The starting design is an 81-residue minibinder modelled against a DUF2163 domain-containing protein from Caenorhabditis tropicalis.

Target: MLMEFPSSSQLDIELIYSKWINYNVDIDYIVIIRGFGDEEFKAEFTLTRDNIGSFWRLSSGKTPEICDQLSSEQVVNSFVKLMKGVILGRNEQLIGDLFLDSFVFYGCKTNYQKAEAIQLLLSLPATMRFTISSSQLISDSQITFTVKIGEIGSNEIISEVHLYRDSMIMSHWKLSSGAVKNCGQVSEKRSVEDSDYGFGPYF

Starting binder: GIPNLNIDVLKELAKETGNEELIKIVDRAEEIIEEKKEKAKNKEEAKLKIAFIFGALALMISEAKGEEIPFSVDLEDIKIN

Structure prediction before any mutation:
């Protein structure tokens, strides 16, 4: 089975998926490790720490019985669940960890960099709901999905959102960009005090 | 207790299997780990990758021995300079 041993430059670790089991203290990784011969080695590992200030420990591992690649839907569902929980927690630093530093959101009236996008998310009411309508795996590093953000007033925001990860360094999926898709409904101008169809001054 | 995994522990466990191929894999992994430590640009990412290598070797050894190897790798014990 093993025909060649890896050179130091050939061993590669690909992060397929990461998921919080217990936010900020327990995380599960599914990885592929290459370079141990002709075969890929797929594994599921759990890292744990006592609290946010503690060092991480690899605490368990197993080989999956099924060589399942997670679908884009599975990744997006997990990410959106995490995102909602973090937003409702109102912790600016944890919300910021969801984003690449280069993140841009293309709104109807203006564009928002990461810091501004964090403030927008902090302004969303606790009644907000995220509904995923589609997702697509573009590559091992990129997913696109469409999300409806509802229960934020009388209108809904429909956005196309991109997730990115660096599969070479086993990074988590992060928000890389986004754009409002329903600006015709959101940005319609009227001679009224409100800025948009019940969205208030945002977007 | 659960022993903390490191490359020396993994080498001894591999020897216990009697599997010559696995012994060579662990020896080769040691070389790769040392290169990653020397060339690391992000210490936390390098520690995570090395921890995954330790975990993979432990799982391979577990399969070769037909018994589970306890898992514990403290990332703080992986020294990057």

The binder's third helix lies across a largely hydrophobic patch that includes target Y29, V31, F41 and F45. Its second helix meets target P6, S8, L11 and F36, while its C-terminal loop forms backbone hydrogen bonds with target W56 and L58.

All structures and outcomes here are computed, and none has been checked by experiment. Each mutant is built from and compared with the template, the best design so far.

## Mutant 1: K24P/I53M

Binder K24, in helix 2, has no lasting contact, while I53, in helix 3, rests against target L11 and I13. Predicted binding is essentially unchanged, so the template stays. P24 remains off the interface and M53 keeps the same partners, suggesting that either hydrophobic side chain fits in this pose.

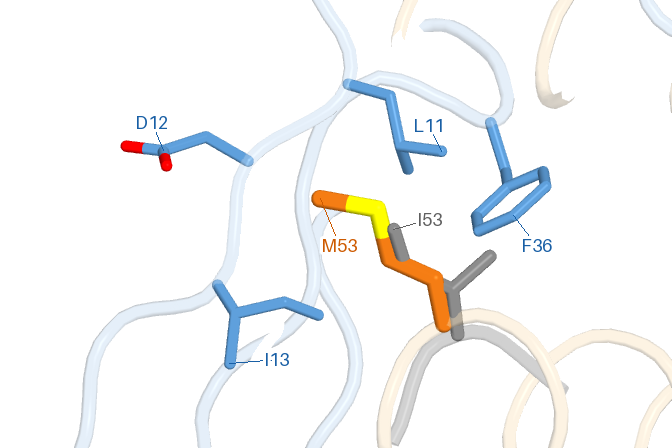
I53M near target L11, D12, I13 and F36, with the old side chain gray, the new one orange and target residues blue. Here and below, any dashes link polar atoms that lie close in one sampled model; some don't hold up in repeat predictions, and the text doesn't count them.

## Mutant 2: E35R/L48W

Binder E35, in helix 2, hydrogen-bonds to target S8, and L48, in helix 3, sits against target Y29, L47 and M170. The pair makes little difference to predicted binding and is not kept. R35 finds no steady partner, and W48 only grazes target L47. Gains elsewhere, including a hydrogen bond from binder K36 to the backbone of target L11, may offset these losses.

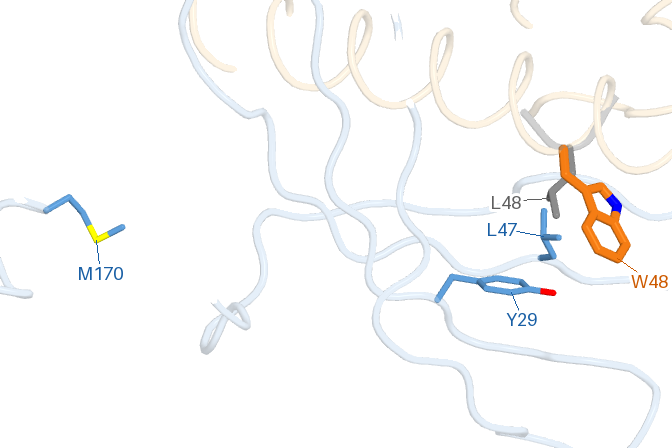
L48W beside target Y29, L47 and M170.

## Mutant 3: K49Q/S72D/D74P

Binder K49, in helix 3, contacts target I13 and M170. In the loop, S72 brushes target R57 and L58, and D74 brushes target W56 and R57. Predicted binding is stronger, and this mutant becomes the template.

Q49 retains only target I13, the loop contacts stay light, and binder A56 and L57 now reach target F36. Removing a charge beside hydrophobic residues could help, as could stiffening the loop with proline, but the three changes cannot be separated.

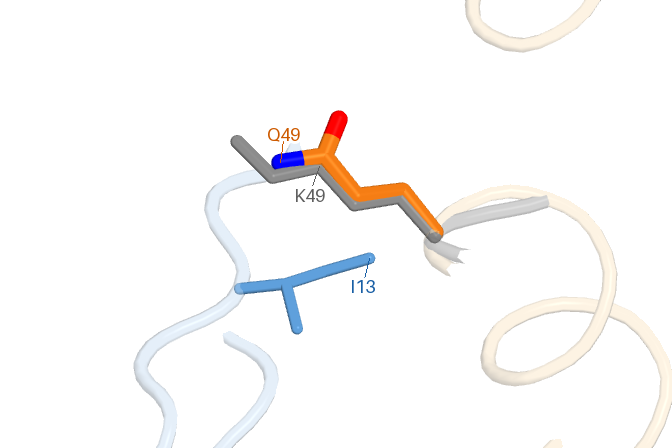
K49Q beside target I13, with the old binder laid onto the new pose.

## Mutant 4: F54N/A58S

Neither F54 nor A58, both in binder helix 3, touches the target consistently. With both made polar, predicted binding is much stronger, and the template now carries these changes along with K49Q/S72D/D74P.

N54 still has no steady contact, and S58 only skims target L58. The pose shifts, however: binder E21 and L22 now meet target F36, and binder L48 and Q49 move against target M3. The benefit probably comes indirectly, through how the binder settles on the target.

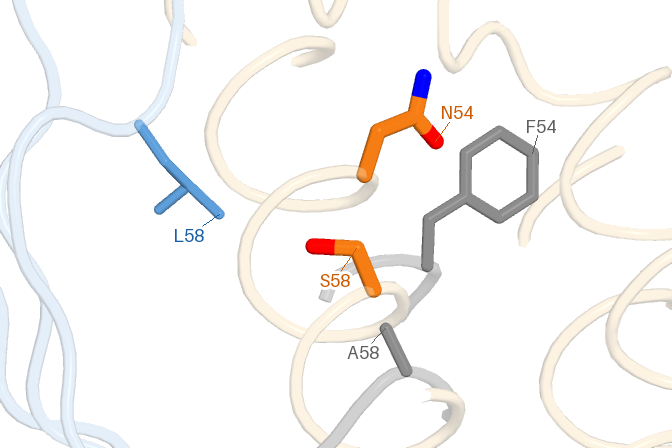
A58S and F54N, shown with target L58.

## Mutant 5: L48A/Q49L/E76H

Binder L48 now nestles among target M3, W20 and W56, with Q49 also against target M3. In the loop, E76 contacts target F55 and W56 and hydrogen-bonds to the latter's backbone. Predicted binding is far weaker, and the template stands. The mutant cannot be placed reliably. Alanine may leave a hydrophobic cavity at 48, though either accompanying change could contribute.

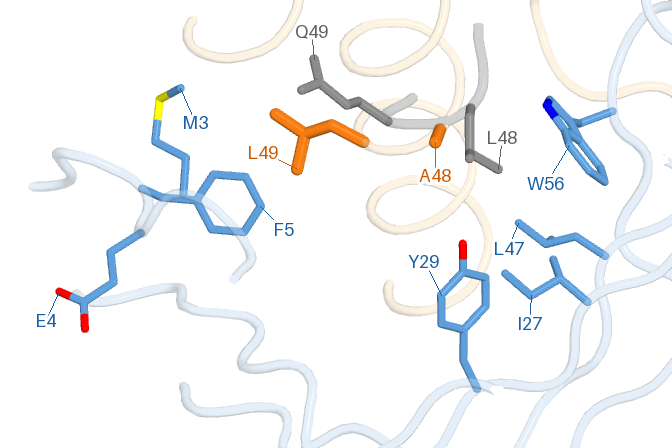
L48A and Q49L among target M3, E4, F5, I27, Y29, L47 and W56.

## Mutant 6: F52Y/I53M

Binder F52 is surrounded by target F5, I13, L15, Y29, V31 and F45, while I53 touches target L11. These changes leave predicted binding much weaker and are dropped. No dependable pose emerges. Since I53M was tolerated earlier, albeit in another pose, suspicion falls on tyrosine's hydroxyl, which would be costly to bury in a greasy pocket.

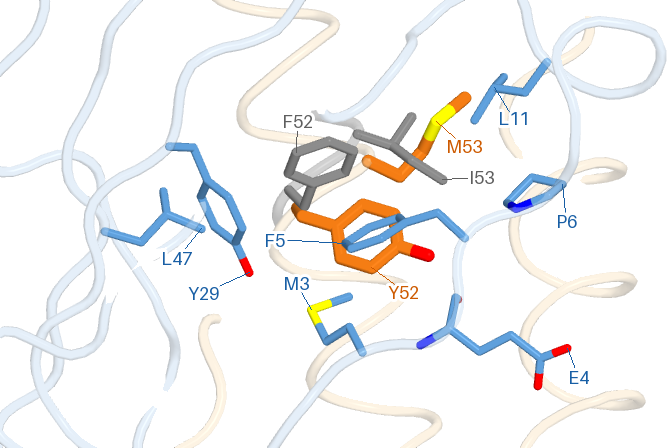
F52Y and I53M laid onto the template's pose, near target M3, F5, L11, Y29 and L47.

## Mutant 7: I25Y/I32T/D72N

In helix 2, binder I25 lies against target G35 and F36, and I32 grazes target Q10 and L11. D72 shares a backbone hydrogen bond with target L58. The model predicts far weaker binding, so the template is retained.

In a shifted pose, Y25 makes only glancing contacts, T32 has no steady partner and N72 lacks the hydrogen bond. Binder E21 and L22 also leave target F36. Tyrosine may be too bulky here, although its effect is not isolated.

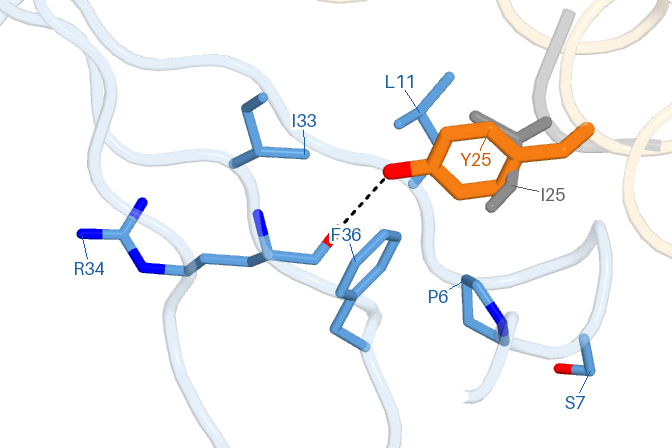
I25Y near target P6, L11, R34 and F36, with the old binder laid onto the new pose.

## Mutant 8: R28T/K47P/F71L

Binder R28 forms a salt bridge with target D12, K47 hydrogen-bonds to the backbone of target G53 and S54, and F71 covers the target strand from L58 to G61. Predicted binding becomes much weaker, and none of the changes is kept.

The pose moves, the salt bridge and the K47 hydrogen bonds disappear, and L71 no longer reaches target S59. The shorter side chains probably cannot replace these links, and proline may also distort helix 3.

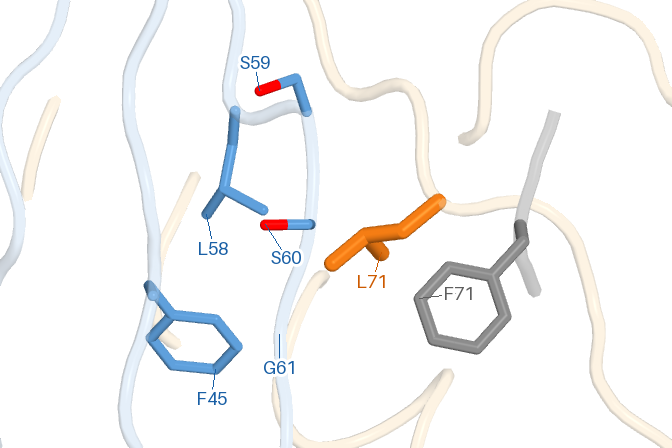
F71L against target F45 and the strand from L58 to G61.

## Mutant 9: I32T/F52Y

Binder I32 lightly touches target Q10 and L11, while F52 fills the pocket lined by target I13, L15, Y29 and V31. Far weaker binding is predicted, leaving the template in place. The pose is uncertain. A second setback involving F52Y supports the idea that the pocket disfavors a hydroxyl, but I32T also appeared in mutant 7 and may share responsibility.

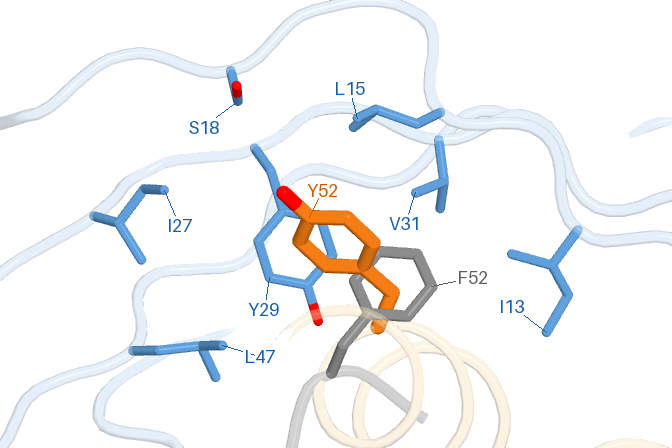
F52Y among target I13, L15, S18, I27, Y29, V31 and L47.

## Mutant 10: G55P/L75M

Binder G55, in helix 3, just reaches target L58. L75 leans on target R57 and L58 and shares a backbone hydrogen bond with target W56. The mutant is set aside, as its predicted binding is much weaker. With no trustworthy pose to inspect, helix disruption by proline is a plausible cause, though methionine may also fit less well than leucine.

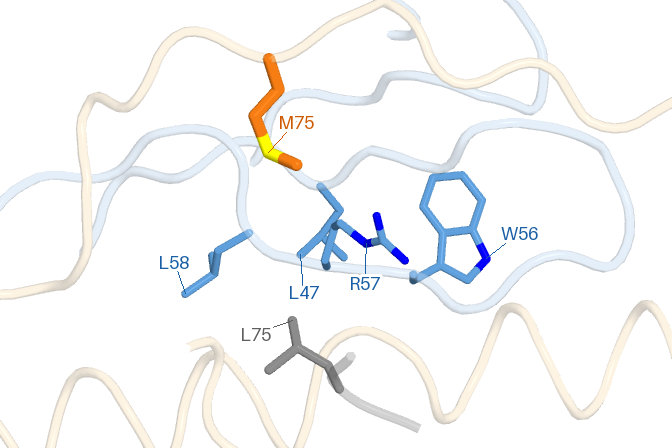
L75M laid onto the template's pose, beside target L47, W56, R57 and L58.

## Mutant 11: K47S/P70E/L75W

Binder K47 bonds to the backbone of target G53 and S54, P70 brushes target L58, and L75 sits against target R57 and L58. Together the changes make predicted binding far weaker, and they are discarded. The model cannot settle on a placement. Serine is probably too short to reach lysine's partners, glutamate may loosen the loop, and tryptophan may crowd the strand.

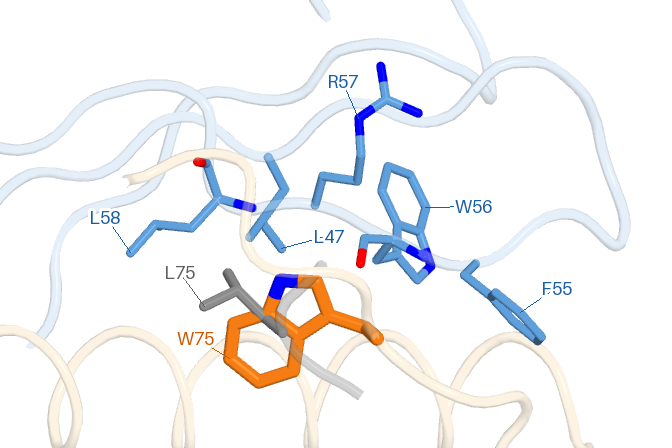
L75W beside target L47, F55, W56, R57 and L58.

## Mutant 12: E63T/I80Q

Binder E63, in helix 3, contacts target T63 and P64, and I80, near the C terminus, touches target G53. Predicted binding is weaker, so the template holds. The new threonine keeps both partners, but Q80 loses its contact, and binder K47 now lies near the like-charged target R49. A loosened tail and charge repulsion could explain the decline.

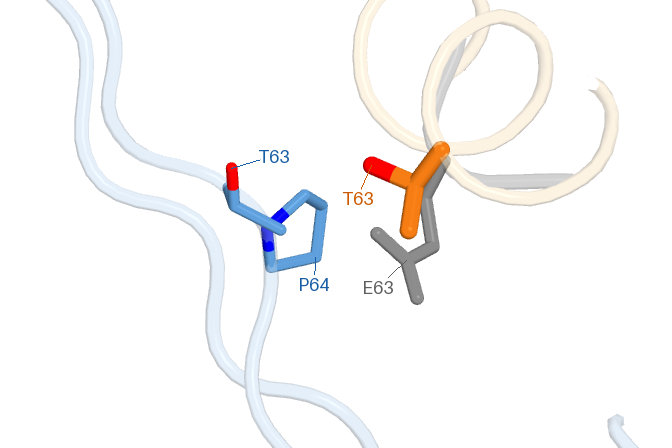
E63T next to target T63 and P64.

## Mutant 13: I32V/L75K

Binder I32 sits at the margin near target Q10 and L11, while L75 lies along target R57 and L58. For this pair, predicted binding is much weaker, and neither change carries forward. No reliable arrangement is found. Valine is a modest change, whereas lysine would bring a positive charge close to target R57, making it the likelier cause.

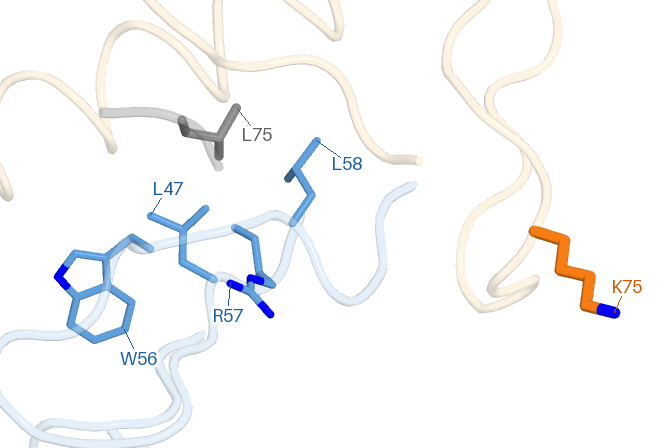
L75K laid onto the template's pose, near target L47, W56, R57 and L58.

## Mutant 14: A29I/S58I

Binder A29, in helix 2, grazes target L11, and S58, in helix 3, grazes target L58. Predicted binding turns out far weaker, and the template remains. Neither isoleucine makes a steady contact, and the pose shifts, taking binder E21 away from target G35 and F36. The larger, branched side chains may disturb how the helices sit.

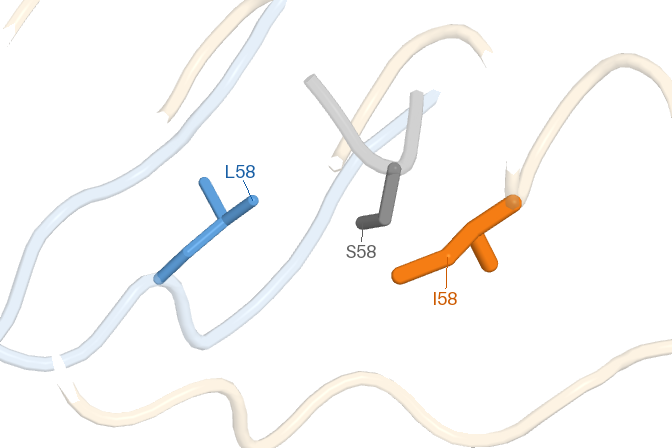
S58I, shown with target L58.

## Mutant 15: I69V/L75N/E76L

In the binder's loop, I69 touches target K62, while L75 and E76 both hydrogen-bond to the backbone of target W56 and contact its neighbors. This combination gives much weaker predicted binding and is not adopted. Its placement is unresolved. Every replacement of L75 so far has accompanied a large decline, suggesting that leucine's size and hydrophobicity matter, although it never changes alone.

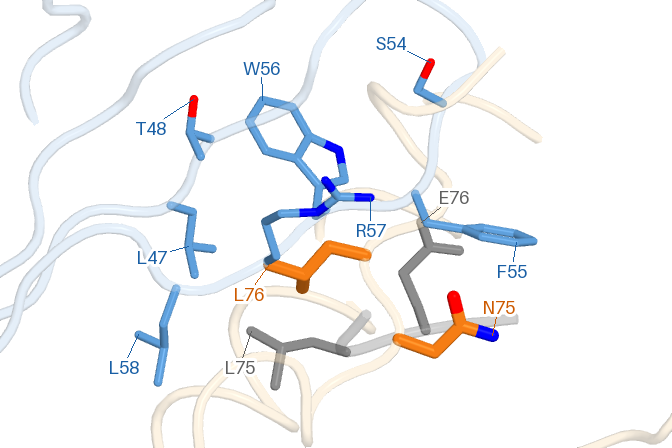
L75N and E76L laid onto the template's pose, near target L47 and residues S54 to L58.

## Mutant 16: Q49I/D72S

Binder Q49 rests against target M3, and D72 pairs through its backbone with target L58. Predicted binding is far weaker, so both changes are left behind. There is no credible pose, and the contacts offer little explanation, since serine could make the same backbone bond. Aspartate may help shape the loop, or position 49 may disfavor hydrophobic residues, which would also fit mutant 5.

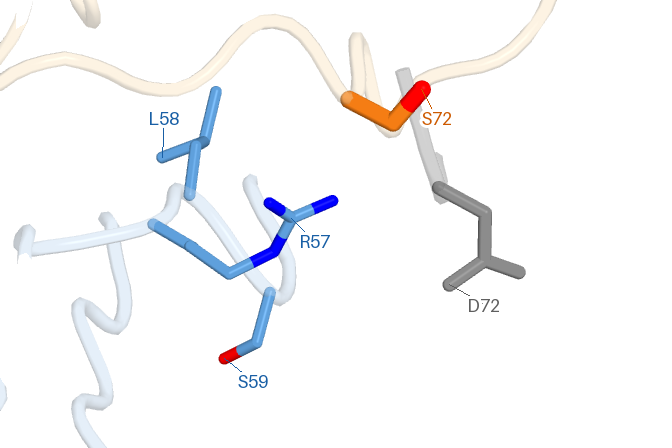
D72S beside target R57, L58 and S59.

## Mutant 17: S58A/E63K

Binder S58 lightly touches target L58, and binder E63 contacts target T63 and P64. Predicted binding stays about level, and the template is unchanged.

A58 keeps the light contact, while K63 additionally reaches target F41 and M168 and hydrogen-bonds to the backbone of target P64. Tolerance of alanine at 58 hints that F54N drove the gain in mutant 4, but lysine's new contacts could be masking a loss.

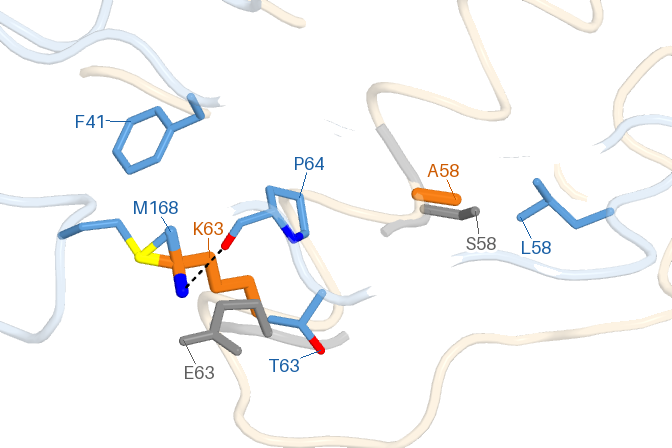
E63K and S58A with target F41, L58, T63, P64 and M168.

## What the predictions favor

The best design is mutant 4, carrying K49Q/F54N/A58S/S72D/D74P. Its interface is confidently modelled, and its predicted binding is much stronger than that of the starting design.

Final binder: GIPNLNIDVLKELAKETGNEELIKIVDRAEEIIEEKKEKAKNKEEAKLQIAFINGALSLMISEAKGEEIPFDVPLEDIKIN

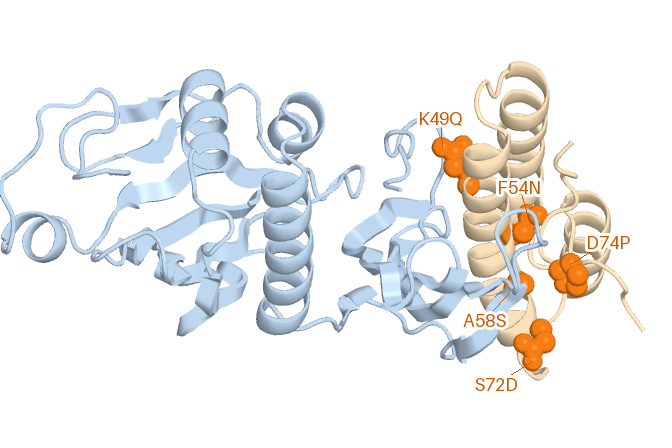
The final complex, with the target pale blue, the binder pale orange and side chains that differ from the start as orange spheres.

The predictions favor a hydrophobic core on binder helix 3, with phenylalanine at 52 in the pocket around target I13, Y29 and F45, and leucine at 48 against target M3, W20 and W56. On helix 2, they favor compact hydrophobic residues at 22 and 25 against target F36. Long, positive side chains at binder 28 and 47 supply polar links to target D12 and the backbone of target G53 and S54.

The binder's loop does best running along target W56 to G61, with F71 and L75 providing side-chain contacts and D72, L75 and E76 providing hydrogen bonds. Binder Q49, N54 and P74 belong to the favored combination, along with a small residue at 58.

Because the changes came in groups, the cautions are inferences. The predictions argue against a hydroxyl at binder 52, proline within helix 3, bulk at 25, 29 or 58, replacing L75, and shortening the side chains at 28, 47 or 48.